Researcher: Which surface of the target, glutathione S-transferase from Trichomonascus ciferrii, does this antibody Fv cover?

Target: MSPVNKLKLYYLPLSNSLFIRIVLEQGGFENVEYSKLTQKEDGTIYLEDGSKYTDVNPKGWIPTLVINDKDVLTEAVVVAQYLVSLRPEKYFFPQEGLAKYKAMALLNFLTTEIQKGIMVAKKPFADEKVKNWVADDIAKRYQYLEDILSSQDFLLGDQFSIADAYAYNTTRWIGLCGLDINRFPNMVNWQKRIEKLDFVQRAIKNEGLEPIY

Starting heavy and light chains: VH: DVQLQESGPSLVKPSQTLSLTCSVTGDSKPVDILSWIRKFPGNRLEYMGYVSYFGFTNYNPSLKSRISITRDTSKNQYYLDLNSVTTEDTATYYCANMSKGYWGQGTLVTVSA VL: DIVLTQSPATLSVTPGNSVSLSCRASQSADSMVHWYQQKSHESPRLLIKFESDRLSGIPSRFSGSGSGTDFTLSINSVETEDFGMYFCQQRLQPPRTFGGGTKLEIK

A model of the two together, with the target as the first chain:
């Protein structure tokens, strides 16, 4: 495998790219270029040079990682696991056996049950009926996370992992579907816990965002 | 209140397997994260490993070839097996939920011929 | 591995005075350092989580501070029940590691 000398992250504030920025900051990757995307009112996403984002990632979803100015890697949870593989000593994430697949199952759950569900509430057509349906569905998924956090400080155990980075990003947006995060006190304490991490604070600041707390 | 208690032999011969049980009682949950920690003579603490809420294990790499942590959720019990022990494994062994700060009382295990 | 070095190894104090116990990490542990007290013949007792979060039931005279590589446990107006061993622990990077401890004893 060729050495990795340069990484580029295409990012959009208020998107899934914050997850990968947190992962990059935790790993201490030094040669990372961050390229800011712009989304127009019609939903089209553009690079800084004015070309279309779909020229880089035809699927159109954020984020996209470019490796050594050549290879393009997409799908947030895959990108995160790839970064873990480059500096595994920096991360708590199971690398072998059934534990690896149980951890991957949680990442998949965050994608399909929470991330995609919350994104429906962001759609221009999402009226109160749609938002209420999303709120009911997401509340059940949040209760699952709440139960985990009643037993352990982080989603995979008592150490921060990329599952926490992903969930932190997606849970910033619970208010879009009308849910009050305070219904889930362990999640509130967990969000505060995540925001105490210096690499998380740097990622939020560099994305141009504010902390929740 | 949740209570943790370690049980098992206090003396183990070199090359044998050290086997301990952690029993959870009180206002217990059916599933919990549980760690094993040991304290050597001279007051040095070492994290050994845990079994998570999901039932997967995480082990200290220094012990990875010798350690096994398992659980029986029906009995609310957790188990430590440490293979091929030497006198250097003489320590007080604790089970704990390190997130919540619950610790067992500890059990001294001496490894000697 | 992140190595935690606690200093001093022994700290003698007259009850009523304040002390600070040092924990230095070989590389950044961010805010993921925890503090335990262990009195003679007792199990470790978690005092502070995540550098500064005091657990419920821990007296307010205990406080934690620091970040990155330098962490401090402070005890304002030490009481006689505070004497014993104090350990720091990091949970940022595997494996989790403990410091060698500081013995707090009566002067």
């Amino acid at each position: 495998m060729s050495p990795v000398n340069k990484l580029k992250l295409y990012y959009l504030p208020l998107s899934n790219s914050l997850f990968i920025r947190i992962v990059l900051e935790q790993g201490g990757f030094e040669n990372v270029e961050y390229s800011k995307l712009t989304q127009k009112e019609d939903g089209t996403i553009y690079l800084e040079d004015g070309s279309k984002y779909t020229d880089v990632n035809p699927k159109g979803w954020i984020p996209t990682l470019v490796i050594n100015d050549k290879d393009v890697l997409t799908e947030a949870v895959v990108v995160a696991q790839y970064l873990v593989s480059l500096r595994p000593e920096k991360y708590f994430f199971p690398q072998e056996g059934l534990a690896k697949y149980k951890a991957m199952a949680l990442l998949n759950f965050l994608t399909t049950e929470i991330q995609k569900g919350i994104m429906v509430a962001k759609k221009p057509f999402a009226d109160e009926k749609v938002k209420n349906w999303v709120a009911d569905d997401i509340a059940k998924r949040y209760q699952y996370l709440e139960d985990i956090l009643s037993s352990q400080d982080f989603l995979l155990g008592d150490q921060f992992s990329i599952a926490d980075a992903y969930a932190y990003n997606t849970t910033r947006w619970i208010g879009l579907c009308g849910l009050d995060i305070n219904r889930f006190p362990n999640m509130v304490n967990w969000q505060k816990r995540i925001e105490k991490l210096d690499f998380v604070q740097r990622a939020i600041k560099n994305e141009g965002l504010e902390p929740i707390y | 209140d949740v209570q943790l208690q370690e049980s098992g032999p206090s003396l183990v011969k070199p090359s044998q397997t050290l086997s301990l049980t952690c029993s959870v009682t009180g206002d217990s949950k059916p599933v919990d994260i549980l760690s094993w920690i040991r304290k050597f003579p001279g007051n040095r603490l070492e994290y050994m490993g845990y079994v998570s809420y999901f039932g997967f294990t995480n082990y200290n790499p220094s012990l990875k070839s010798r350690i096994s942590i398992t659980r029986d959720t029906s009995k609310n019990q957790y188990y430590l097996d440490l293979n091929s022990v030497t006198t250097e494994d003489t320590a007080t062994y604790y089970c704990a939920n390190m997130s919540k700060g619950y610790w067992g009382q500890g059990t001294l295990v001496t490894v000697s011929a | 591995d992140i190595v935690l070095t606690q200093s001093p190894a022994t700290l003698s104090v007259t009850p009523g005075n304040s002390v600070s116990l040092s924990c230095r990490a070989s590389q950044s542990a961010d805010s993921m350092v925890h503090w335990y007290q262990q009195k003679s013949h007792e199990s470790p007792r978690l005092l502070i989580k995540f550098e500064s979060d005091r657990l419920s039931g821990i007296p307010s005279r205990f406080s934690g501070s620091g970040s990155g590589t330098d962490f401090t446990l402070s005890i304002n107006s030490v009481e006689t029940e505070d004497f014993g061993m104090y350990f720091c622990q990091q949970r940022l990077q595997p494996p989790r590691t403990f410091g060698g401890g500081t013995k707090l004893e009566i002067k």

Modeller: It covers the loop from Ser151 to Gln159 and nearby helices and loops, with the heavy chain reaching Lys102 and Ile148 and the light chain Lys196 to Phe199. All structures and outcomes here come from computational prediction, not from an assay. Numbering is sequential along each chain; binder residues are marked heavy or light, and the rest are the target's.

Researcher: Take leucine in place of heavy Ile33, isoleucine in place of heavy Phe54 and leucine in place of heavy Lys100. The originals contact, respectively, Gln152, Gly157 and Asp158; Lys102 and Ile148; and the Ser150 backbone. Is this beneficial?

Modeller: No, it is predicted to be inconsequential, so the parent sequence stays. Heavy Ile54 meets Lys102 and Ala103, and heavy Leu100 meets Ser151, perhaps offsetting lost hydrogen bonds.

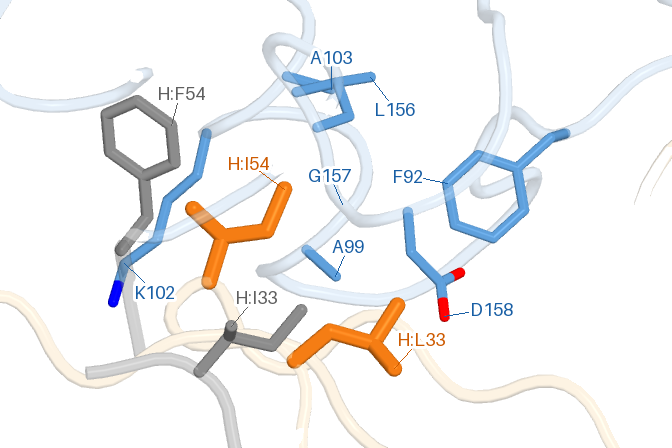
Heavy Ile54 and Leu33 near Lys102, Ala103, Gly157 and Asp158, with old side chains gray, new ones orange and target residues blue. Throughout, dashed lines are the polar contacts of just the one model drawn; the description keeps to bonds found in a majority of the models.

Researcher: Does glutamate in place of heavy Asp32, which grazes Ser151, with glycine in place of light Ser52, which hydrogen-bonds to Lys196, make a better or worse binder?

Modeller: Neither; predicted binding stays comparable. The glutamate still only grazes Ser151, and the lost Lys196 bond seems dispensable.

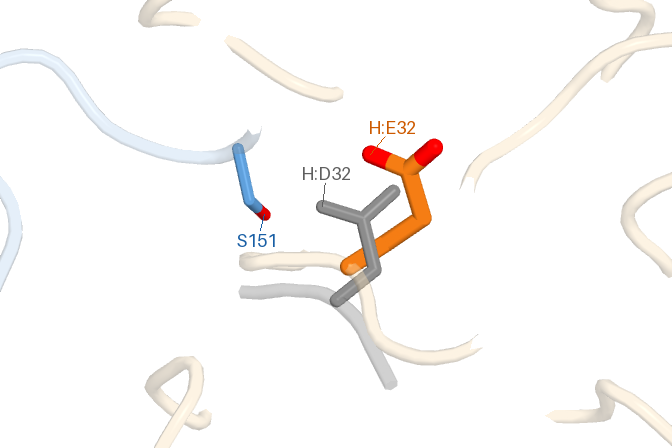
Glutamate in place of heavy Asp32, beside Ser151.

Researcher: How does isoleucine in place of heavy Val31, with tyrosine in place of heavy Asn58, rank? The originals brush Ser151 and lie against Phe92, respectively.

Modeller: Below the parent sequence in predicted binding. Both larger residues keep the same partners, while light Met32 loses Phe154. The cause is unclear.

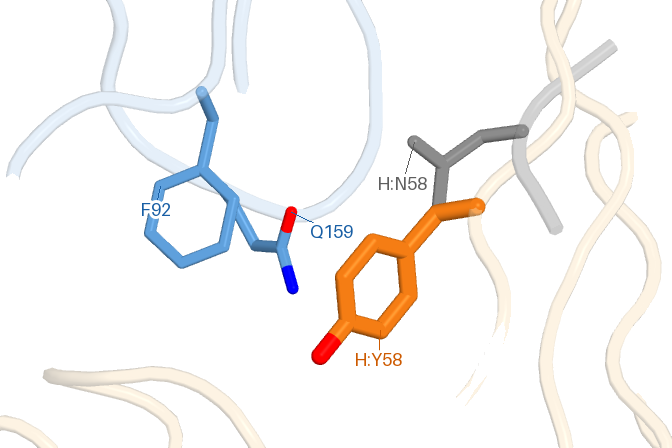
Tyrosine in place of heavy Asn58, with Phe92 and Gln159.

Researcher: Consider tyrosine in place of heavy Val31, leucine in place of heavy Ser52, aspartate in place of heavy Gly55 and valine in place of light Met32. The methionine rests on Phe154 and Leu197; the others hardly reach the target. Bad news?

Modeller: Yes, predicted binding suffers. Heavy Tyr31 reaches Asp147 and Ile148, but heavy Tyr53 loses its Gln152 bond, and light Val32 seems too short for the hydrophobic patch.

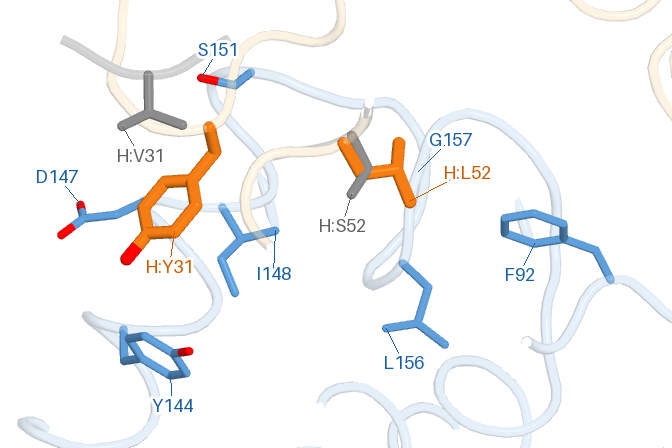
Heavy Tyr31 and Leu52 near Asp147, Ile148 and Gly157, with the old binder overlaid on the new pose.

Researcher: Is leucine in place of both heavy Ile33 and heavy Met98 beneficial? The first sits against Gln152, Gly157 and Asp158; the second skims Asp158.

Modeller: Yes, it is predicted to help, and becomes the parent sequence. Heavy Leu33 keeps those contacts and adds a backbone-to-backbone hydrogen bond with Ser151, while heavy Leu98 has no steady contact. The binder may seat better on the loop, though neither mutation is isolated.

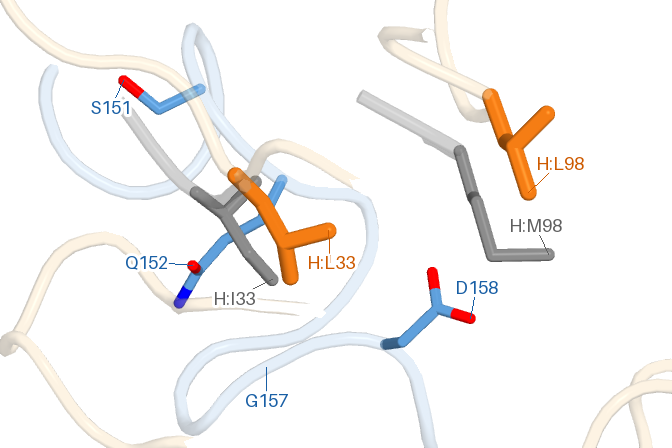
Heavy Leu33 and Leu98, with Ser151, Gln152, Gly157 and Asp158.

Researcher: What about valine in place of heavy Leu33, histidine in place of heavy Ser99, which lightly meets Ser151 to Asp153, and tyrosine in place of light Lys49, which salt-bridges Asp153? Better or worse?

Modeller: A worse binder, as modelled. The histidine hydrogen-bonds to Leu149 and Asp153, but the salt bridge goes and the shorter valine loses Gly157 and Asp158, probably outweighing that gain.

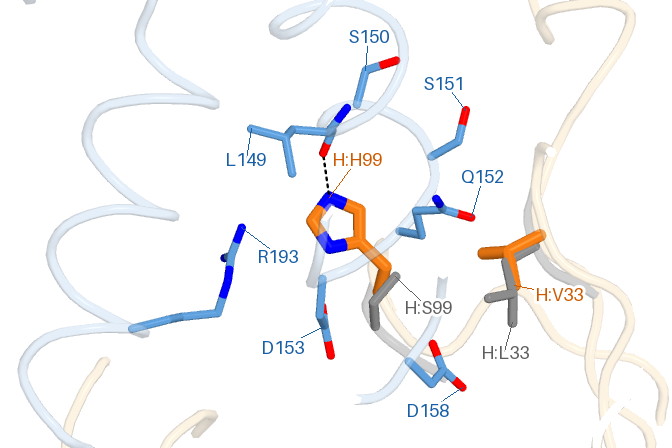
Heavy His99 and Val33, with Leu149, Ser151, Gln152 and Asp153.

Researcher: Rank phenylalanine in place of heavy Val31, isoleucine in place of heavy Phe54, leucine in place of heavy Lys100 and valine in place of light Ala29. The first three hydrogen-bond to Ser151, Lys102 and Ser150, respectively; the alanine has no partner.

Modeller: Level with the parent sequence in the prediction. Those bonds go, but heavy Phe31 lies against Tyr144, Asp147 and Ile148, so added packing may compensate.

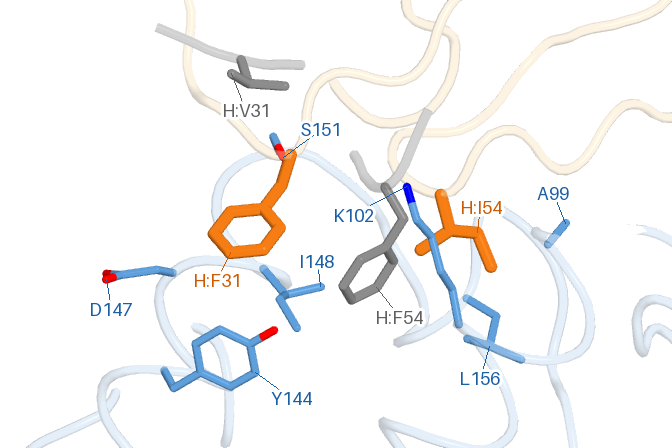
Heavy Ile54 and Phe31, with Lys102, Tyr144, Asp147 and Ile148.

Researcher: Is serine in place of heavy Val31, with isoleucine in place of heavy Phe56, bad news? The valine's backbone bonds to Ser151, and the ring covers Ala99 and Lys102.

Modeller: Yes, predicted binding falls sharply. The serine bonds to Ser151, but the isoleucine keeps only Ala99, and heavy Tyr53 loses Ile148 and Gln152. That wider loosening may matter more than either side chain.

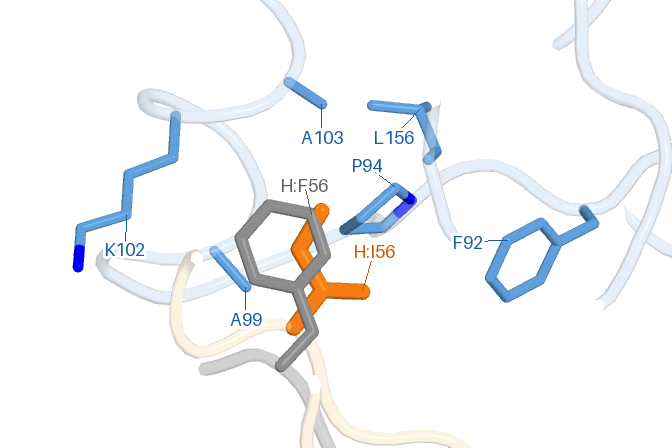
Isoleucine in place of heavy Phe56, near Ala99 and Lys102.

Researcher: Is arginine in place of heavy Tyr50, with valine in place of light Phe50, beneficial? The tyrosine leans on Asp158, the phenylalanine on Arg193 and Lys196.

Modeller: No, it is predicted to be highly detrimental, and no reliable binding arrangement emerges. Rings offer broad surfaces to neighbouring side chains, and losing both may remove too much support.

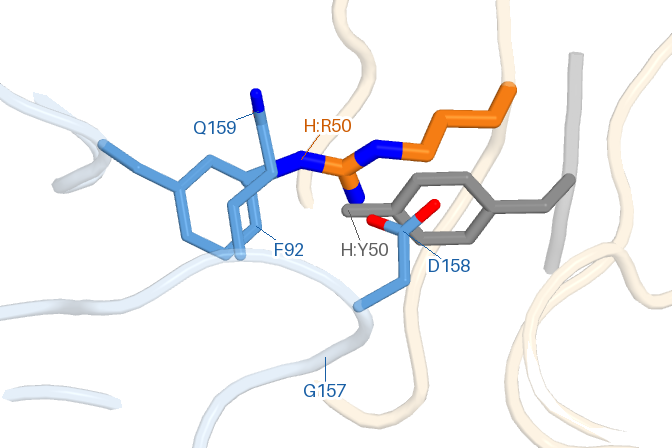
Arginine in place of heavy Tyr50, with Phe92, Gly157, Asp158 and Gln159.

Researcher: Take alanine in place of heavy Tyr53, isoleucine in place of heavy Phe56, valine in place of light Ala29 and serine in place of light Asp30. The tyrosine holds Ile148, Ser151 and Gln152; the aspartate sits near the like-charged Asp198. Better or worse?

Modeller: A much worse binder by prediction. Light Ser30 hydrogen-bonds to Asp198 without repulsion, but heavy Ala53 loses all steady contact, plausibly the larger effect.

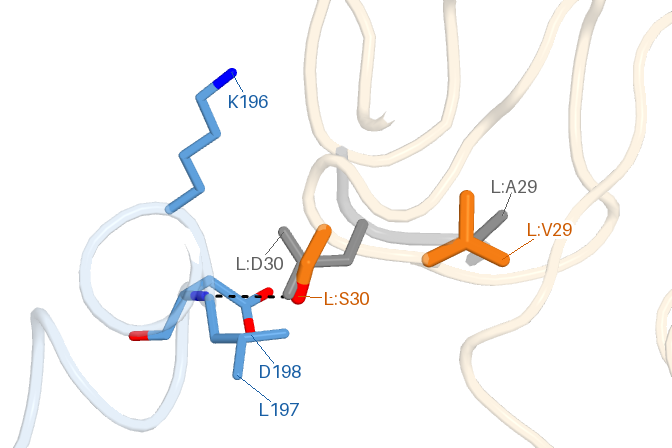
Light Ser30 and Val29, with Lys196, Leu197 and Asp198.

Researcher: Where does leucine in place of heavy Ser52 and heavy Lys100, alanine in place of heavy Tyr53 and tryptophan in place of heavy Phe56 rank? The serine skirts Gln152, Leu156 and Gly157; the others contact the target as before.

Modeller: Below the parent sequence, as computed. The tryptophan spreads over Phe92, Phe93, Pro94 and Ala99, which apparently cannot make up for heavy Ala53 again losing contact.

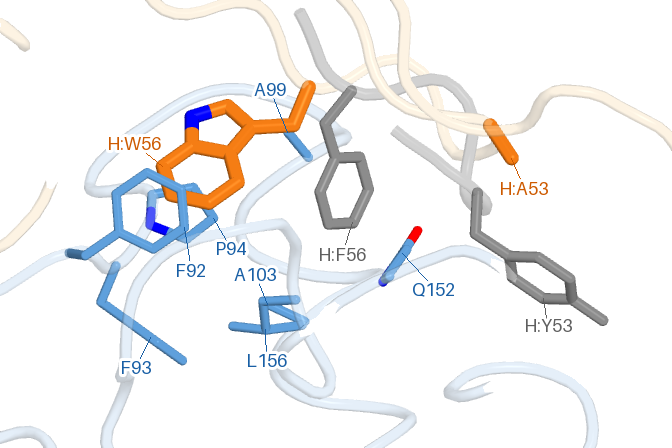
Heavy Trp56 and Ala53, with Phe92, Phe93, Pro94, Ala99 and Gln152.

Researcher: Consider serine in place of heavy Leu33, glycine in place of heavy Phe56, valine in place of light Asp30 and phenylalanine in place of light Lys49. These engage the central loop, Ala99 and Lys102, Asp198, and Asp153, respectively. Bad news?

Modeller: Yes, predicted binding suffers greatly, and the complex cannot be modelled with confidence. Removing two hydrophobic side chains and a salt bridge together is probably too much.

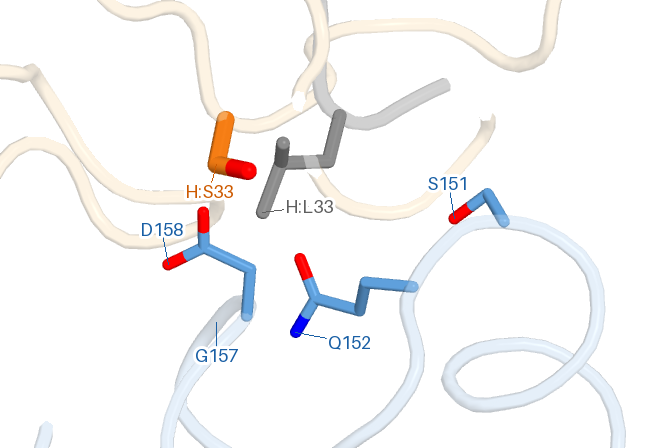
Serine in place of heavy Leu33, with Ser151, Gln152, Gly157 and Asp158.

Researcher: Is proline in place of heavy Leu33, leucine in place of heavy Ser52 and threonine in place of heavy Tyr53 beneficial? All three originals meet Gln152, the serine only faintly.

Modeller: No, it is predicted to be strongly detrimental. The binder shifts, the threonine loses contact and the Ser151 backbone bond disappears. Proline lacks an amide hydrogen and restricts the backbone, which may contribute.

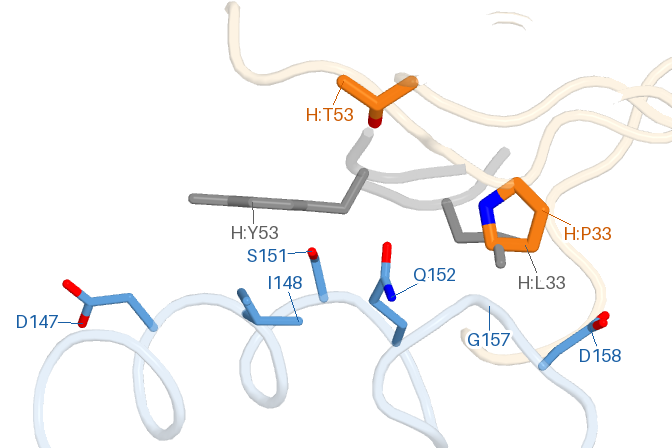
Heavy Pro33 and Thr53, with Ile148, Ser151, Gly157 and Asp158.

Researcher: Does isoleucine in place of heavy Phe56, serine in place of light Asp30 and leucine in place of light Gln93 give a better or worse binder? The first two meet Ala99 and Lys102, and Asp198; the glutamine just reaches Gln159.

Modeller: A better binder in the prediction, and the new parent sequence. Heavy Ile56 keeps both partners, light Ser30 bonds to Asp198 and touches Phe199, and light Leu93 settles on Tyr91. Less repulsion and more hydrophobic contact could explain it. The first two also appear in losing mutants, so context matters.

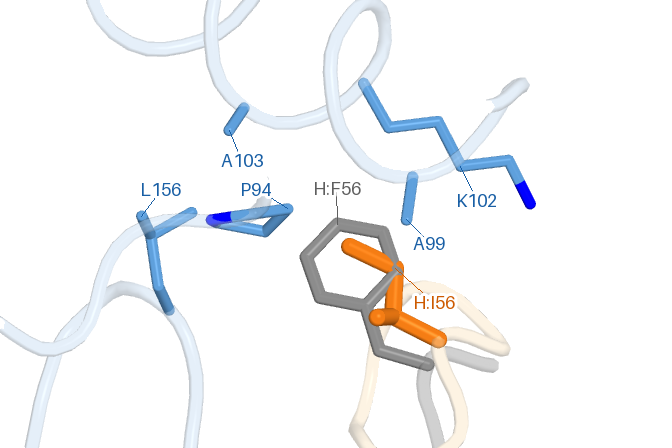
Isoleucine in place of heavy Phe56, with Pro94, Ala99, Lys102 and Ala103.

Researcher: Rank serine in place of heavy Leu33, isoleucine in place of heavy Tyr53, asparagine in place of heavy Gly55 and glycine in place of light Ser30. Only heavy Gly55 lacks contacts; the others hold the central loop and Asp198.

Modeller: Far below the parent sequence in predicted binding. Heavy Ile53 preserves the tyrosine's contacts, so likelier causes are heavy Ser33 scarcely reaching the loop and light Gly30 releasing Asp198.

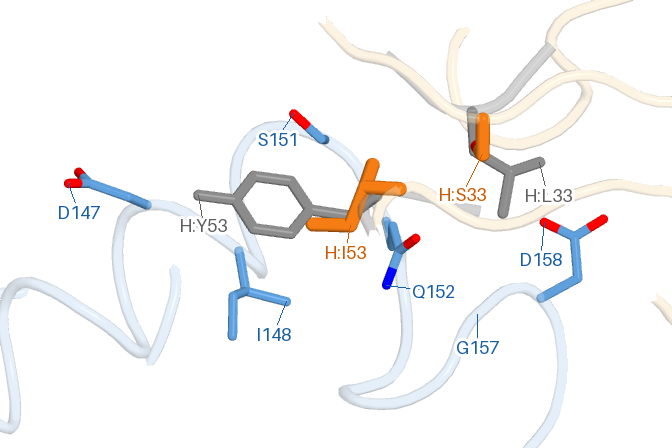
Heavy Ile53 and Ser33, with Ile148, Ser151, Gln152 and Asp158.

Researcher: Take lysine in place of heavy Asp32, leucine in place of heavy Phe54, valine in place of heavy Asn58 and serine in place of light Arg96. The originals respectively bond to Ser151, contact Lys102, Leu106 and Ile148, graze Phe92, and salt-bridge Asp158. Bad news?

Modeller: No, good news: predicted binding rises, and this mutant is kept. Heavy Leu54 retains Leu106 and Ile148, heavy Val58 meets Phe92, and heavy Lys32 bonds to Ser151 through its backbone. The salt bridge goes, but heavy Tyr47 and Tyr50 gain hydrogen bonds to Asp158 and Gln159, perhaps using room the arginine vacates.

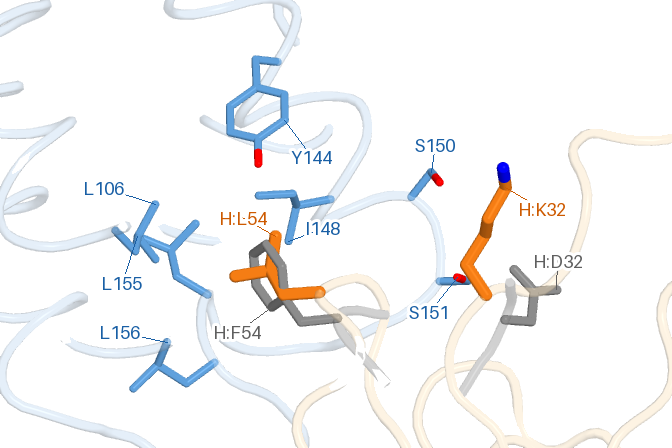
Heavy Leu54 and Lys32, with Leu106, Ile148 and Ser151.

Researcher: Which design is best overall?

Modeller: That last mutant, predicted to bind far better than the start, with a confidently modelled interface: VH: DVQLQESGPSLVKPSQTLSLTCSVTGDSKPVKLLSWIRKFPGNRLEYMGYVSYLGITVYNPSLKSRISITRDTSKNQYYLDLNSVTTEDTATYYCANLSKGYWGQGTLVTVSA VL: DIVLTQSPATLSVTPGNSVSLSCRASQSASSMVHWYQQKSHESPRLLIKFESDRLSGIPSRFSGSGSGTDFTLSINSVETEDFGMYFCQQRLLPPSTFGGGTKLEIK

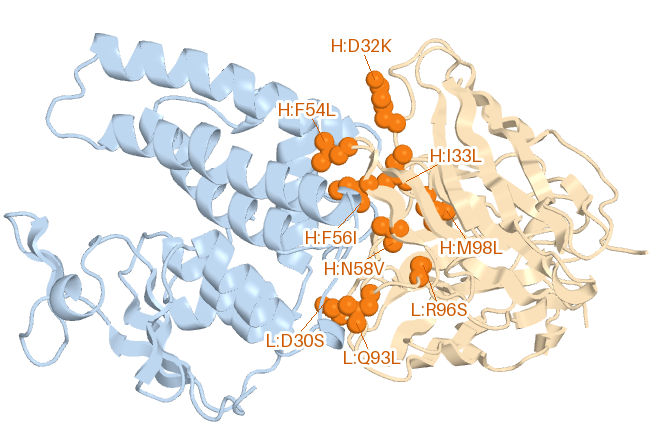
The final complex, target pale blue and binder pale orange, with side chains that differ from the start as orange spheres.

Researcher: What does this target want from a binder?

Modeller: The predictions favor a close fit around Ser151 to Gln159: leucine at heavy 33, tyrosines at heavy 50 and 53, lysine and arginine at light 49 and 91 facing Asp153, and hydrogen-bond donors for Asp158. Aliphatic residues at heavy 54, 56 and 58 and light 93 suit the hydrophobic surface around Tyr91, Phe92, Ala99, Leu106 and Ile148. Light Met32 and Phe50 cover Phe154, and neutral serine at light 30 suits Asp198.

They disfavor small residues or proline at heavy 33, small residues at heavy 53, leucine at heavy 52, aromatics at light 49 and losing both position 50 rings. Every mutant carries several mutations, so these preferences are inferred from combinations.